# Shaping a nanobody against an HPt domain

The surface this nanobody covers is a patch of helices and loops on an HPt domain-containing protein from Robiginitomaculum sp. A short loop bearing an arginine, an isoleucine and an aspartate links two helical stretches, where hydrophobic side chains lie beside charged ones. Glutamates from earlier in the chain and a tyrosine from another loop complete the site.

The target sequence: MFEDDDFELPDDLAAMADAAGAALAGMGEEFAAGAEGDAGALKGHLEKAAQSVDDEGFQQNMARAFGIAHDLKGQGSTFGYNLVTEIAGHLCTLTRPQNNPGRETLPQIQVCAQALLDVLAGRIDGDGGTIGVRLRETLGIG

The starting nanobody: DVQLQESGGGLVQAGGSLRLSCAASGSTLSDYYVGWWRQAPGKEREFVARIGDDGSTYLADSVKGRFTISIDSAENTLALQMNRLKPEDTAVYYCFAFKFGSYWGQGTQVTVSS

Here is the predicted structure of the unmutated complex.
């Protein structure tokens, strides 16, 4: 941060700092809007998995849900949505193909996916404060 | 559980102002993340603005500088002051509240004529 002196603080530097802050804020909103679409697609894959009549369709949709969760986990904290990263991380654990999740796990997974949608719809950034604490407890996130 | 009821929608000329209200019963709104979404005909829902349980506000870029969101704790109502309205602001506006689950109002129509 530059301090004022006899030399006028260049308006360019103040404007550049403001523009950088605005760009970072814009990246957070751009992330949230895109992530909400991704969370909807994730939830859509879980619904398709629930309707699948065969194991191939079920596993394919669960794997796609995992992929979306993995991407959101990787991005959330970077864009100021730490709670998103935590919920998406939990979804990754629940949907990980190597764990071969069965149909009996879908209700728990769908609750987590809905929580992810709700957090994004509410633009609950950061760690979510008091609501974040209660969400972690409800979803079983340590 | 919280029940939400929107009001204040209507027809307004471009450049005009409108104030939406969302009355809550069953719970205190300041304990929730509360806000507004909107949906124009044939379009997906769009985030408008919200207030967090810590009082922090967050507005979509498309409404910054024109819309203000506030809570009246005494009346337990959420308000959206909309200034310099544009035809693009035409939509059904939904109040929402989130704490352990999400709660939505039934919506109020805002129509901005040119």
């Amino acid at each position: 941060m530059f301090e004022d002196d006899d030399f006028e603080l260049p308006d360019d530097l103040a404007a550049m700092a403001d523009a950088a802050g605005a760009a970072l804020a814009g990246m957070g909103e751009e992330f949230a809007a895109g992530a909400e679409g991704d969370a909807g697609a994730l939830k859509g894959h879980l619904e398709k998995a629930a309707q699948s009549v065969d194991d191939e369709g079920f596993q394919q949709n669960m794997a796609r849900a995992f992929g979306i969760a993995h991407d959101l986990k990787g991005q959330g904290s970077t864009f100021g949505y730490n709670l998103v990263t935590e919920i998406a991380g939990h979804l990754c654990t629940l949907t990980r193909p190597q764990n071969n999740p069965g149909r009996e796990t879908l209700p728990q997974i769908q609750v987590c996916a809905q929580a992810l949608l709700d957090v994004l719809a509410g633009r609950i950034d950061g760690d979510g404060g008091t609501i974040g604490v209660r969400l972690r407890e409800t979803l079983g996130i340590g | 559980d919280v029940q939400l009821q929107e009001s204040g929608g209507g027809l307004v000329q471009a450049g005009g102002s409108l104030r939406l209200s969302c009355a809550a019963s069953g719970s205190t709104l300041s304990d929730y993340y509360v806000g507004w979404w909107r949906q124009a005909p044939g379009k997906e829902r769009e985030f408008v603005a919200r207030i967090g349980d810590d009082g922090s506000t967050y507005l979509a870029d498309s409404v910054k500088g024109r819309f203000t969101i506030s809570i009246d704790s005494a009346e337990n109502t959420l308000a959206l002051q909309m200034n310099r309205l544009k035809p693009e602001d035409t939509a059904v506006y939904y109040c929402f509240a989130f704490k352990f689950g999400s709660y939505w109002g039934q919506g109020t129509q805002v129509t901005v004529s040119s």

Each design makes a substitution in the parent sequence, meaning the best sequence found up to that point. All structures and binding outcomes here are computed predictions, and none comes from an experiment. Residues are numbered sequentially along each chain, so the nanobody's numbers do not follow an antibody scheme.

## CDR2 and its neighbors on the target

The first design is Y58F, in the binder's CDR2. Y58 hydrogen bonds to the target's E29 and Y81 and rests against its R123. The substitution is computed to be unfavorable, and the variant has no reliably predicted binding position. Phenylalanine keeps the ring and lacks only the hydroxyl, which suggests that the polar tip of the tyrosine helps hold this part of the interface.

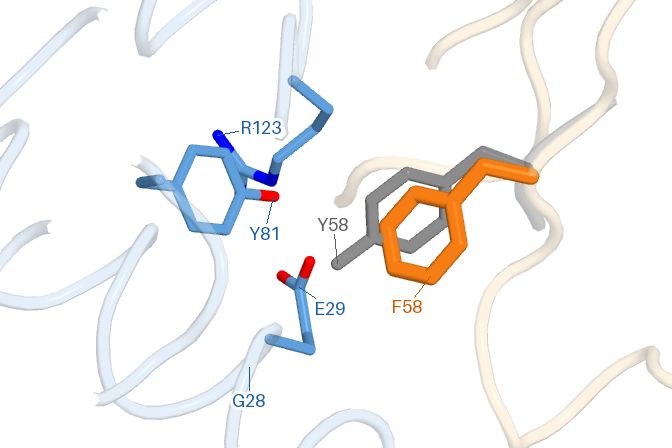
Y58F, with the old side chain in gray, the new one in orange, and target residues G28, E29, Y81 and R123 in blue. Each close-up shows one of several predicted models, with close polar atoms joined by dashes; the discussion ignores those that don't recur across predictions.

D53F replaces a CDR2 aspartate that lies against the target's I131. By the model, this design is less likely to bind than the parent sequence. Its placement on the target is uncertain, so there are no new contacts to interpret. An aromatic ring might seem a natural partner for isoleucine, but the added bulk or the lost charge may outweigh that.

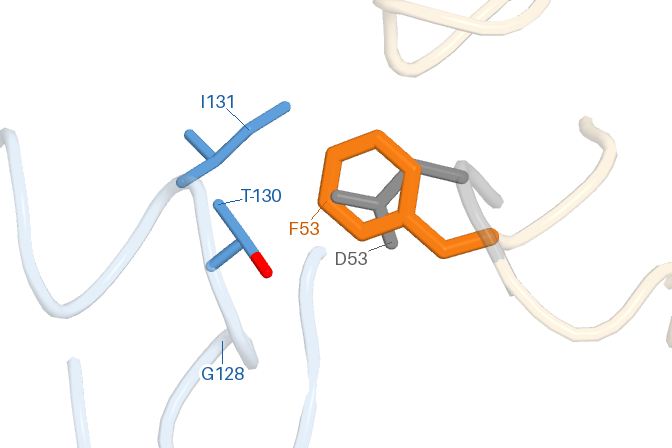
D53F laid onto the parent's pose, with target residues G128, T130 and I131.

D53M puts a flexible methionine at the same position next to target I131. This too is computed to be unfavorable, and no dependable complex emerges. Methionine adapts to its surroundings more easily than phenylalanine, so the stiffness of a ring is probably not the whole explanation.

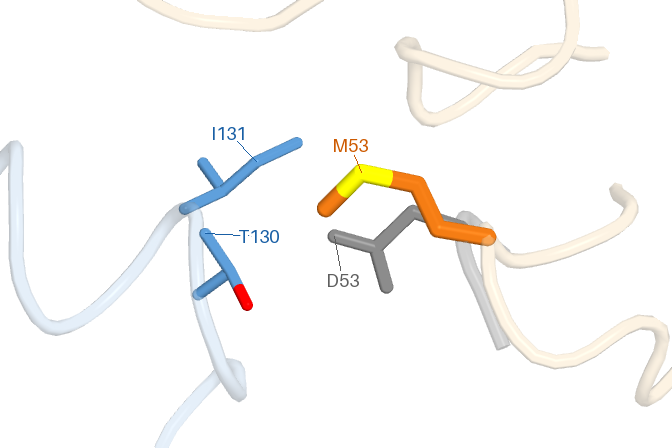
D53M overlaid on the parent's pose beside target residues T130 and I131.

## The binder loops around target I131 and R134

In CDR1, Y33K exchanges a tyrosine that sits against the target's I124 and I131 for lysine. The model rates the design less likely to bind and cannot place it with confidence. A plausible reason is that the isoleucines suit a broad ring better than a thin chain whose charged end prefers water.

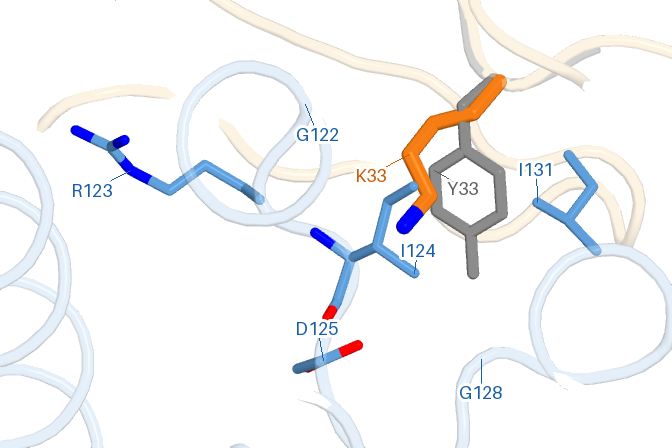
Y33K superimposed on the parent's pose, with target residues including I124, D125 and I131.

F100S alters CDR3, where the phenylalanine leans on the target's R134. The computed effect is unfavorable, and the binding geometry is left unresolved. Serine is small and polar, so it probably offers too little nonpolar surface to cover the arginine's long side chain.

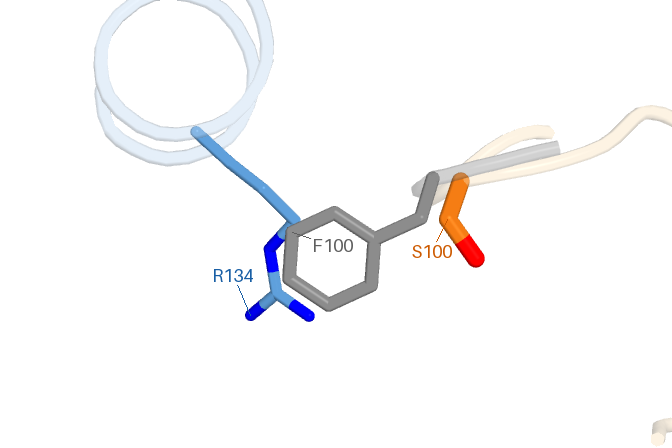
F100S next to target residue R134.

D53L tries a branched hydrocarbon in place of the aspartate that touches target I131. The design is less likely to bind, by the model, and again lacks a trustworthy pose. With phenylalanine, methionine and leucine faring alike, a hydrophobic neighbor seems insufficient reason to make position 53 hydrophobic.

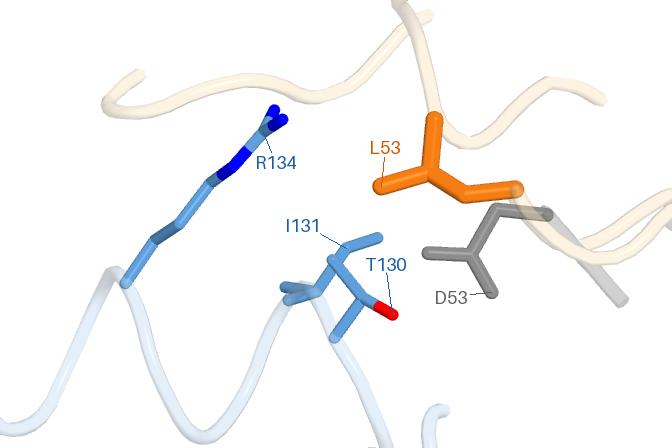
D53L with target residues T130, I131 and R134.

Y33T puts threonine where the CDR1 ring meets target I124 and I131. The substitution is computed to be unfavorable, with no clear arrangement of the two proteins. Threonine is uncharged, so what it shares with lysine here, the loss of the tyrosine ring, is the likelier cause. The starting nanobody is still the parent sequence.

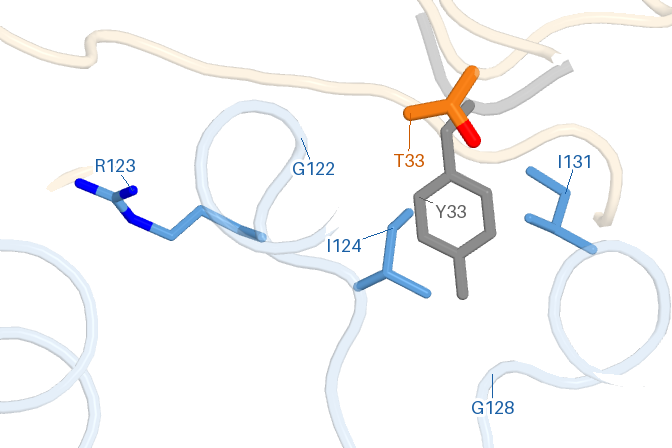
Y33T among target residues G122, R123, I124, G128 and I131.

K99A shortens a CDR3 lysine that contacts the target's I131 and lies close to its positively charged R134. By the model, the result is more likely to bind. A99 only grazes I131, while the binder's F100 gains a contact with target T138. Relief of repulsion between like charges probably outweighs the reduced packing, and may let the loop settle against the helix. K99A enters the parent sequence.

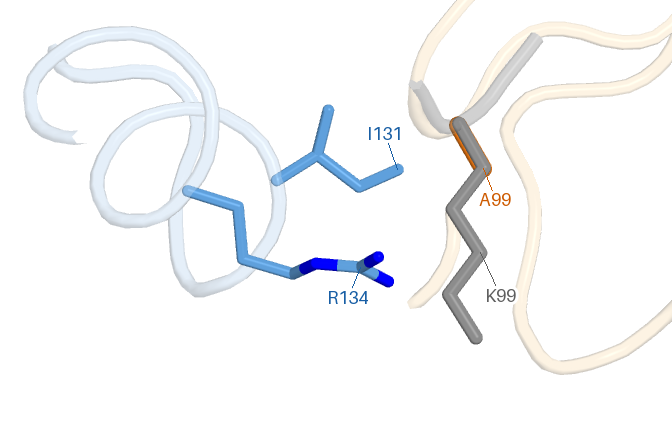
K99A beside target residues I131 and R134.

## The target's R123 to D125 loop

R50Y changes a CDR2 arginine that hydrogen bonds to the backbone of target R123 and forms a salt bridge with target D125. The design is far less likely to bind, by the model, and cannot be positioned reliably. Tyrosine is large and can donate a hydrogen bond, but it has no positive charge to pair with the aspartate, which may account for the drop.

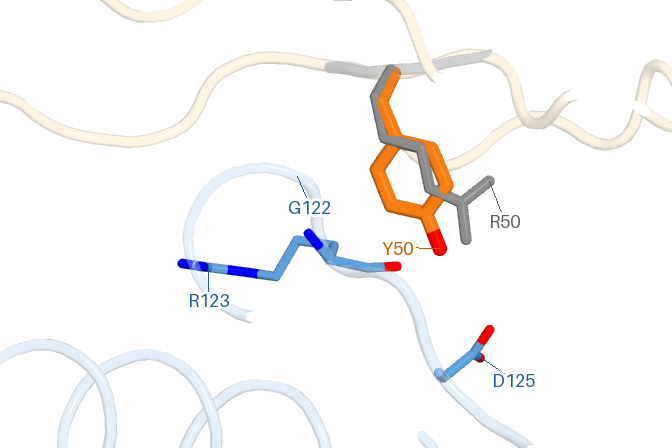
R50Y laid onto the parent's pose, with target residues G122, R123 and D125.

R50A trims the same arginine, the partner of target R123 and D125, to a methyl group. This is computed to be strongly unfavorable, and the complex is again uncertain. Alanine is unlikely to crowd anything, so the loss of arginine's interactions explains both results better than a clash does.

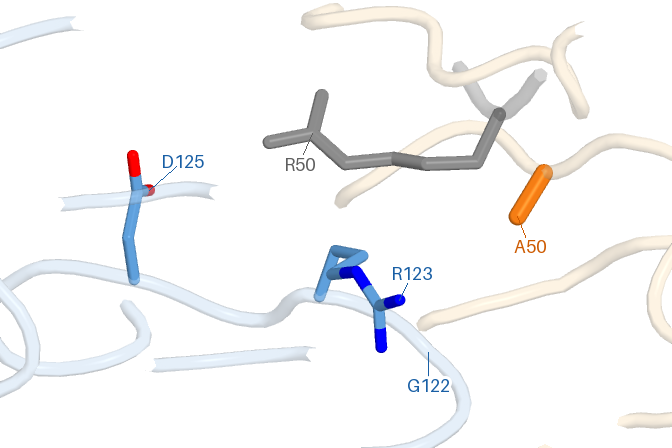
R50A near target residues G122, R123 and D125.

## CDR3 along the target helices

F100V replaces the binder ring that now touches both R134 and T138 on the target. The substitution is computed to be favorable. V100 keeps those neighbors and also reaches target L135. Together with the serine result, obtained before K99A, this suggests that the position needs nonpolar surface and that a compact branched shape fits the helix better than a ring. The parent sequence now carries K99A+F100V.

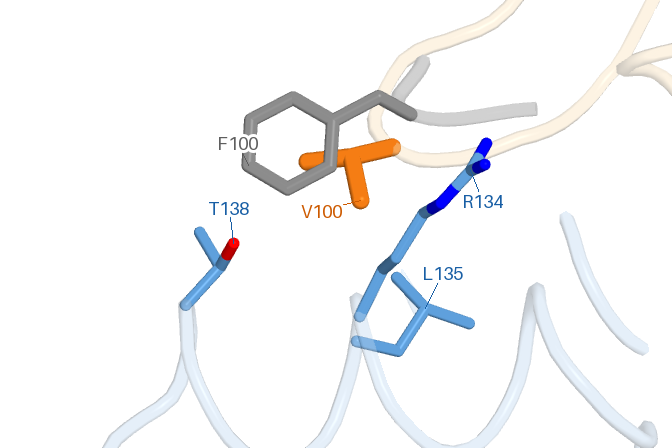
F100V with target residues R134, L135 and T138.

F98V acts on a CDR3 phenylalanine that, in the current parent, lies against the target's D118, A121 and G122. The model finds this design far more likely to bind. V98 touches only D118, and the binder's framework residue W104 comes into contact with A121. The smaller side chain may let the surrounding surface seat more closely, even though it touches less of the target itself. The parent sequence becomes F98V+K99A+F100V.

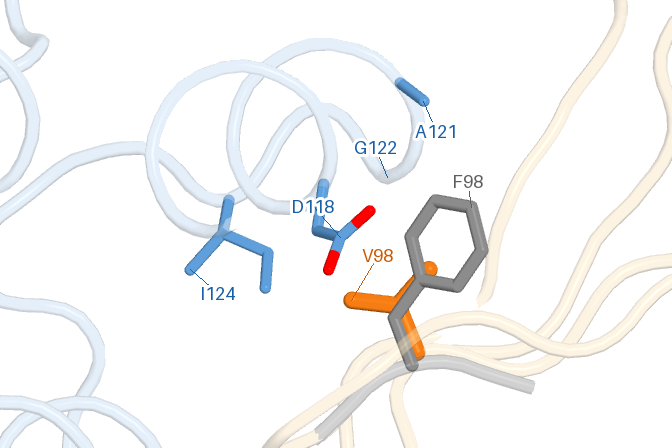
F98V among target residues D118, A121, G122 and I124.

## The central loop and its flanks

R50L places leucine where the binder's arginine engages the backbone of target R123 and the charge of target D125. The computed effect is strongly unfavorable, and no convincing pose is found. Leucine can supply neither a hydrogen bond nor a salt bridge, and the revised CDR3 apparently does not compensate.

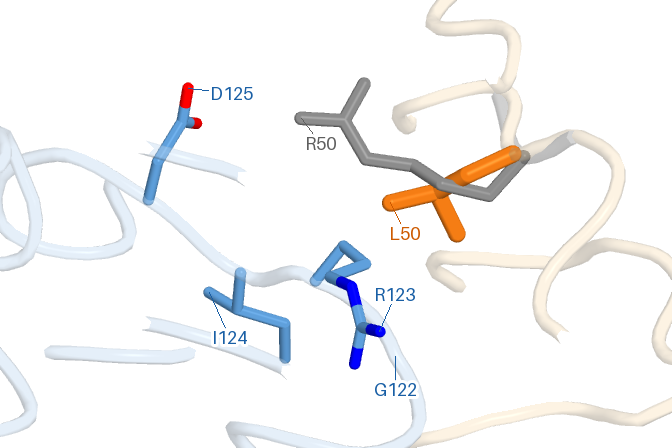
R50L overlaid on the parent's pose, with target residues G122, R123, I124 and D125.

V98L adds a carbon to the CDR3 side chain resting on target D118. This design is less likely to bind, by the model. L98 keeps D118 and reaches target I124, but the binder's D53 and A99 lose touch with I131, and its S102 no longer packs against D118. Like phenylalanine, leucine may be large enough to hold neighboring residues away from the target. Valine stays.

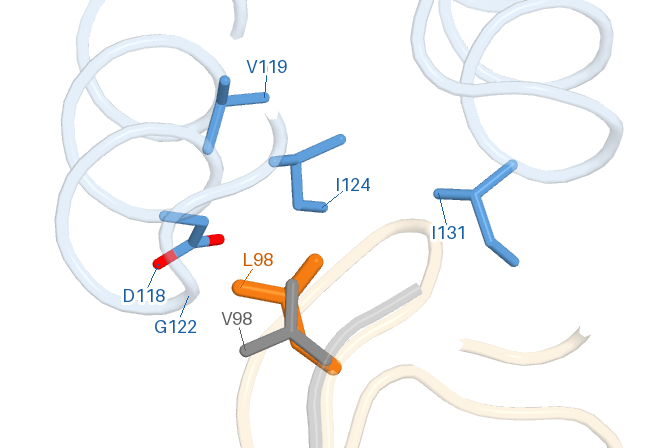
V98L with target residues D118, V119, G122, I124 and I131.

D53K reverses the charge of the CDR2 residue beside target I131. The substitution is computed to be unfavorable. K53 still touches I131 and adds a hydrogen bond to target T130, while the binder's R50 and Y58 gain hydrogen bonds to the backbones of target G122 and E29, respectively. These contacts do not explain the result. One possibility, consistent with every variant here, is that a short acidic side chain is better suited to a helix carrying R134.

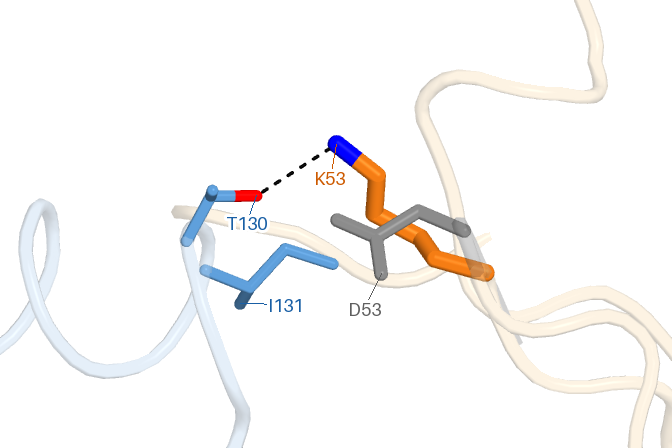
D53K beside target residues T130 and I131.

## The whole interface

The best design overall is F98V+K99A+F100V, with all its substitutions side by side in CDR3. By the model it is far more likely to bind than the starting nanobody, and its interface is predicted with confidence.

Its sequence: DVQLQESGGGLVQAGGSLRLSCAASGSTLSDYYVGWWRQAPGKEREFVARIGDDGSTYLADSVKGRFTISIDSAENTLALQMNRLKPEDTAVYYCFAVAVGSYWGQGTQVTVSS

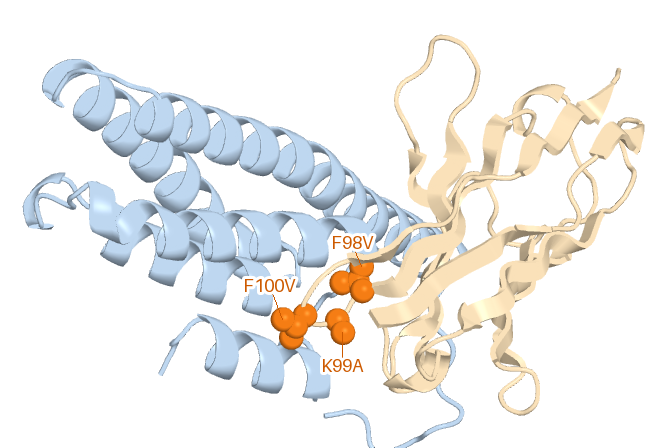
The final complex, with the target in pale blue, the binder in pale orange, and the side chains changed by F98V+K99A+F100V as orange spheres.

## What this target wants from a binder

The predictions favor specific polar partners in CDR2: arginine at 50 for the target's D125 and R123 backbone, tyrosine at 58 with its hydroxyl on target E29, and aspartate at 53. In CDR1, they favor a tyrosine ring at 33 over target I124 and I131. The framework also contributes in the modelled complex, though it was never varied. W37, F47 and W104 cover the area around target A121 and R123, and R45 pairs with target E36.

In CDR3, the predictions favor compact nonpolar side chains: valine at 98 against target D118, alanine at 99 by I131, and valine at 100 against R134, L135 and T138. They argue against larger residues at 98, a lysine at 99 near R134, and a small polar residue at 100. Elsewhere, they disfavor hydrophobic or positive replacements at 53, removing the ring at 33 or the hydroxyl at 58, and above all giving up the arginine at 50.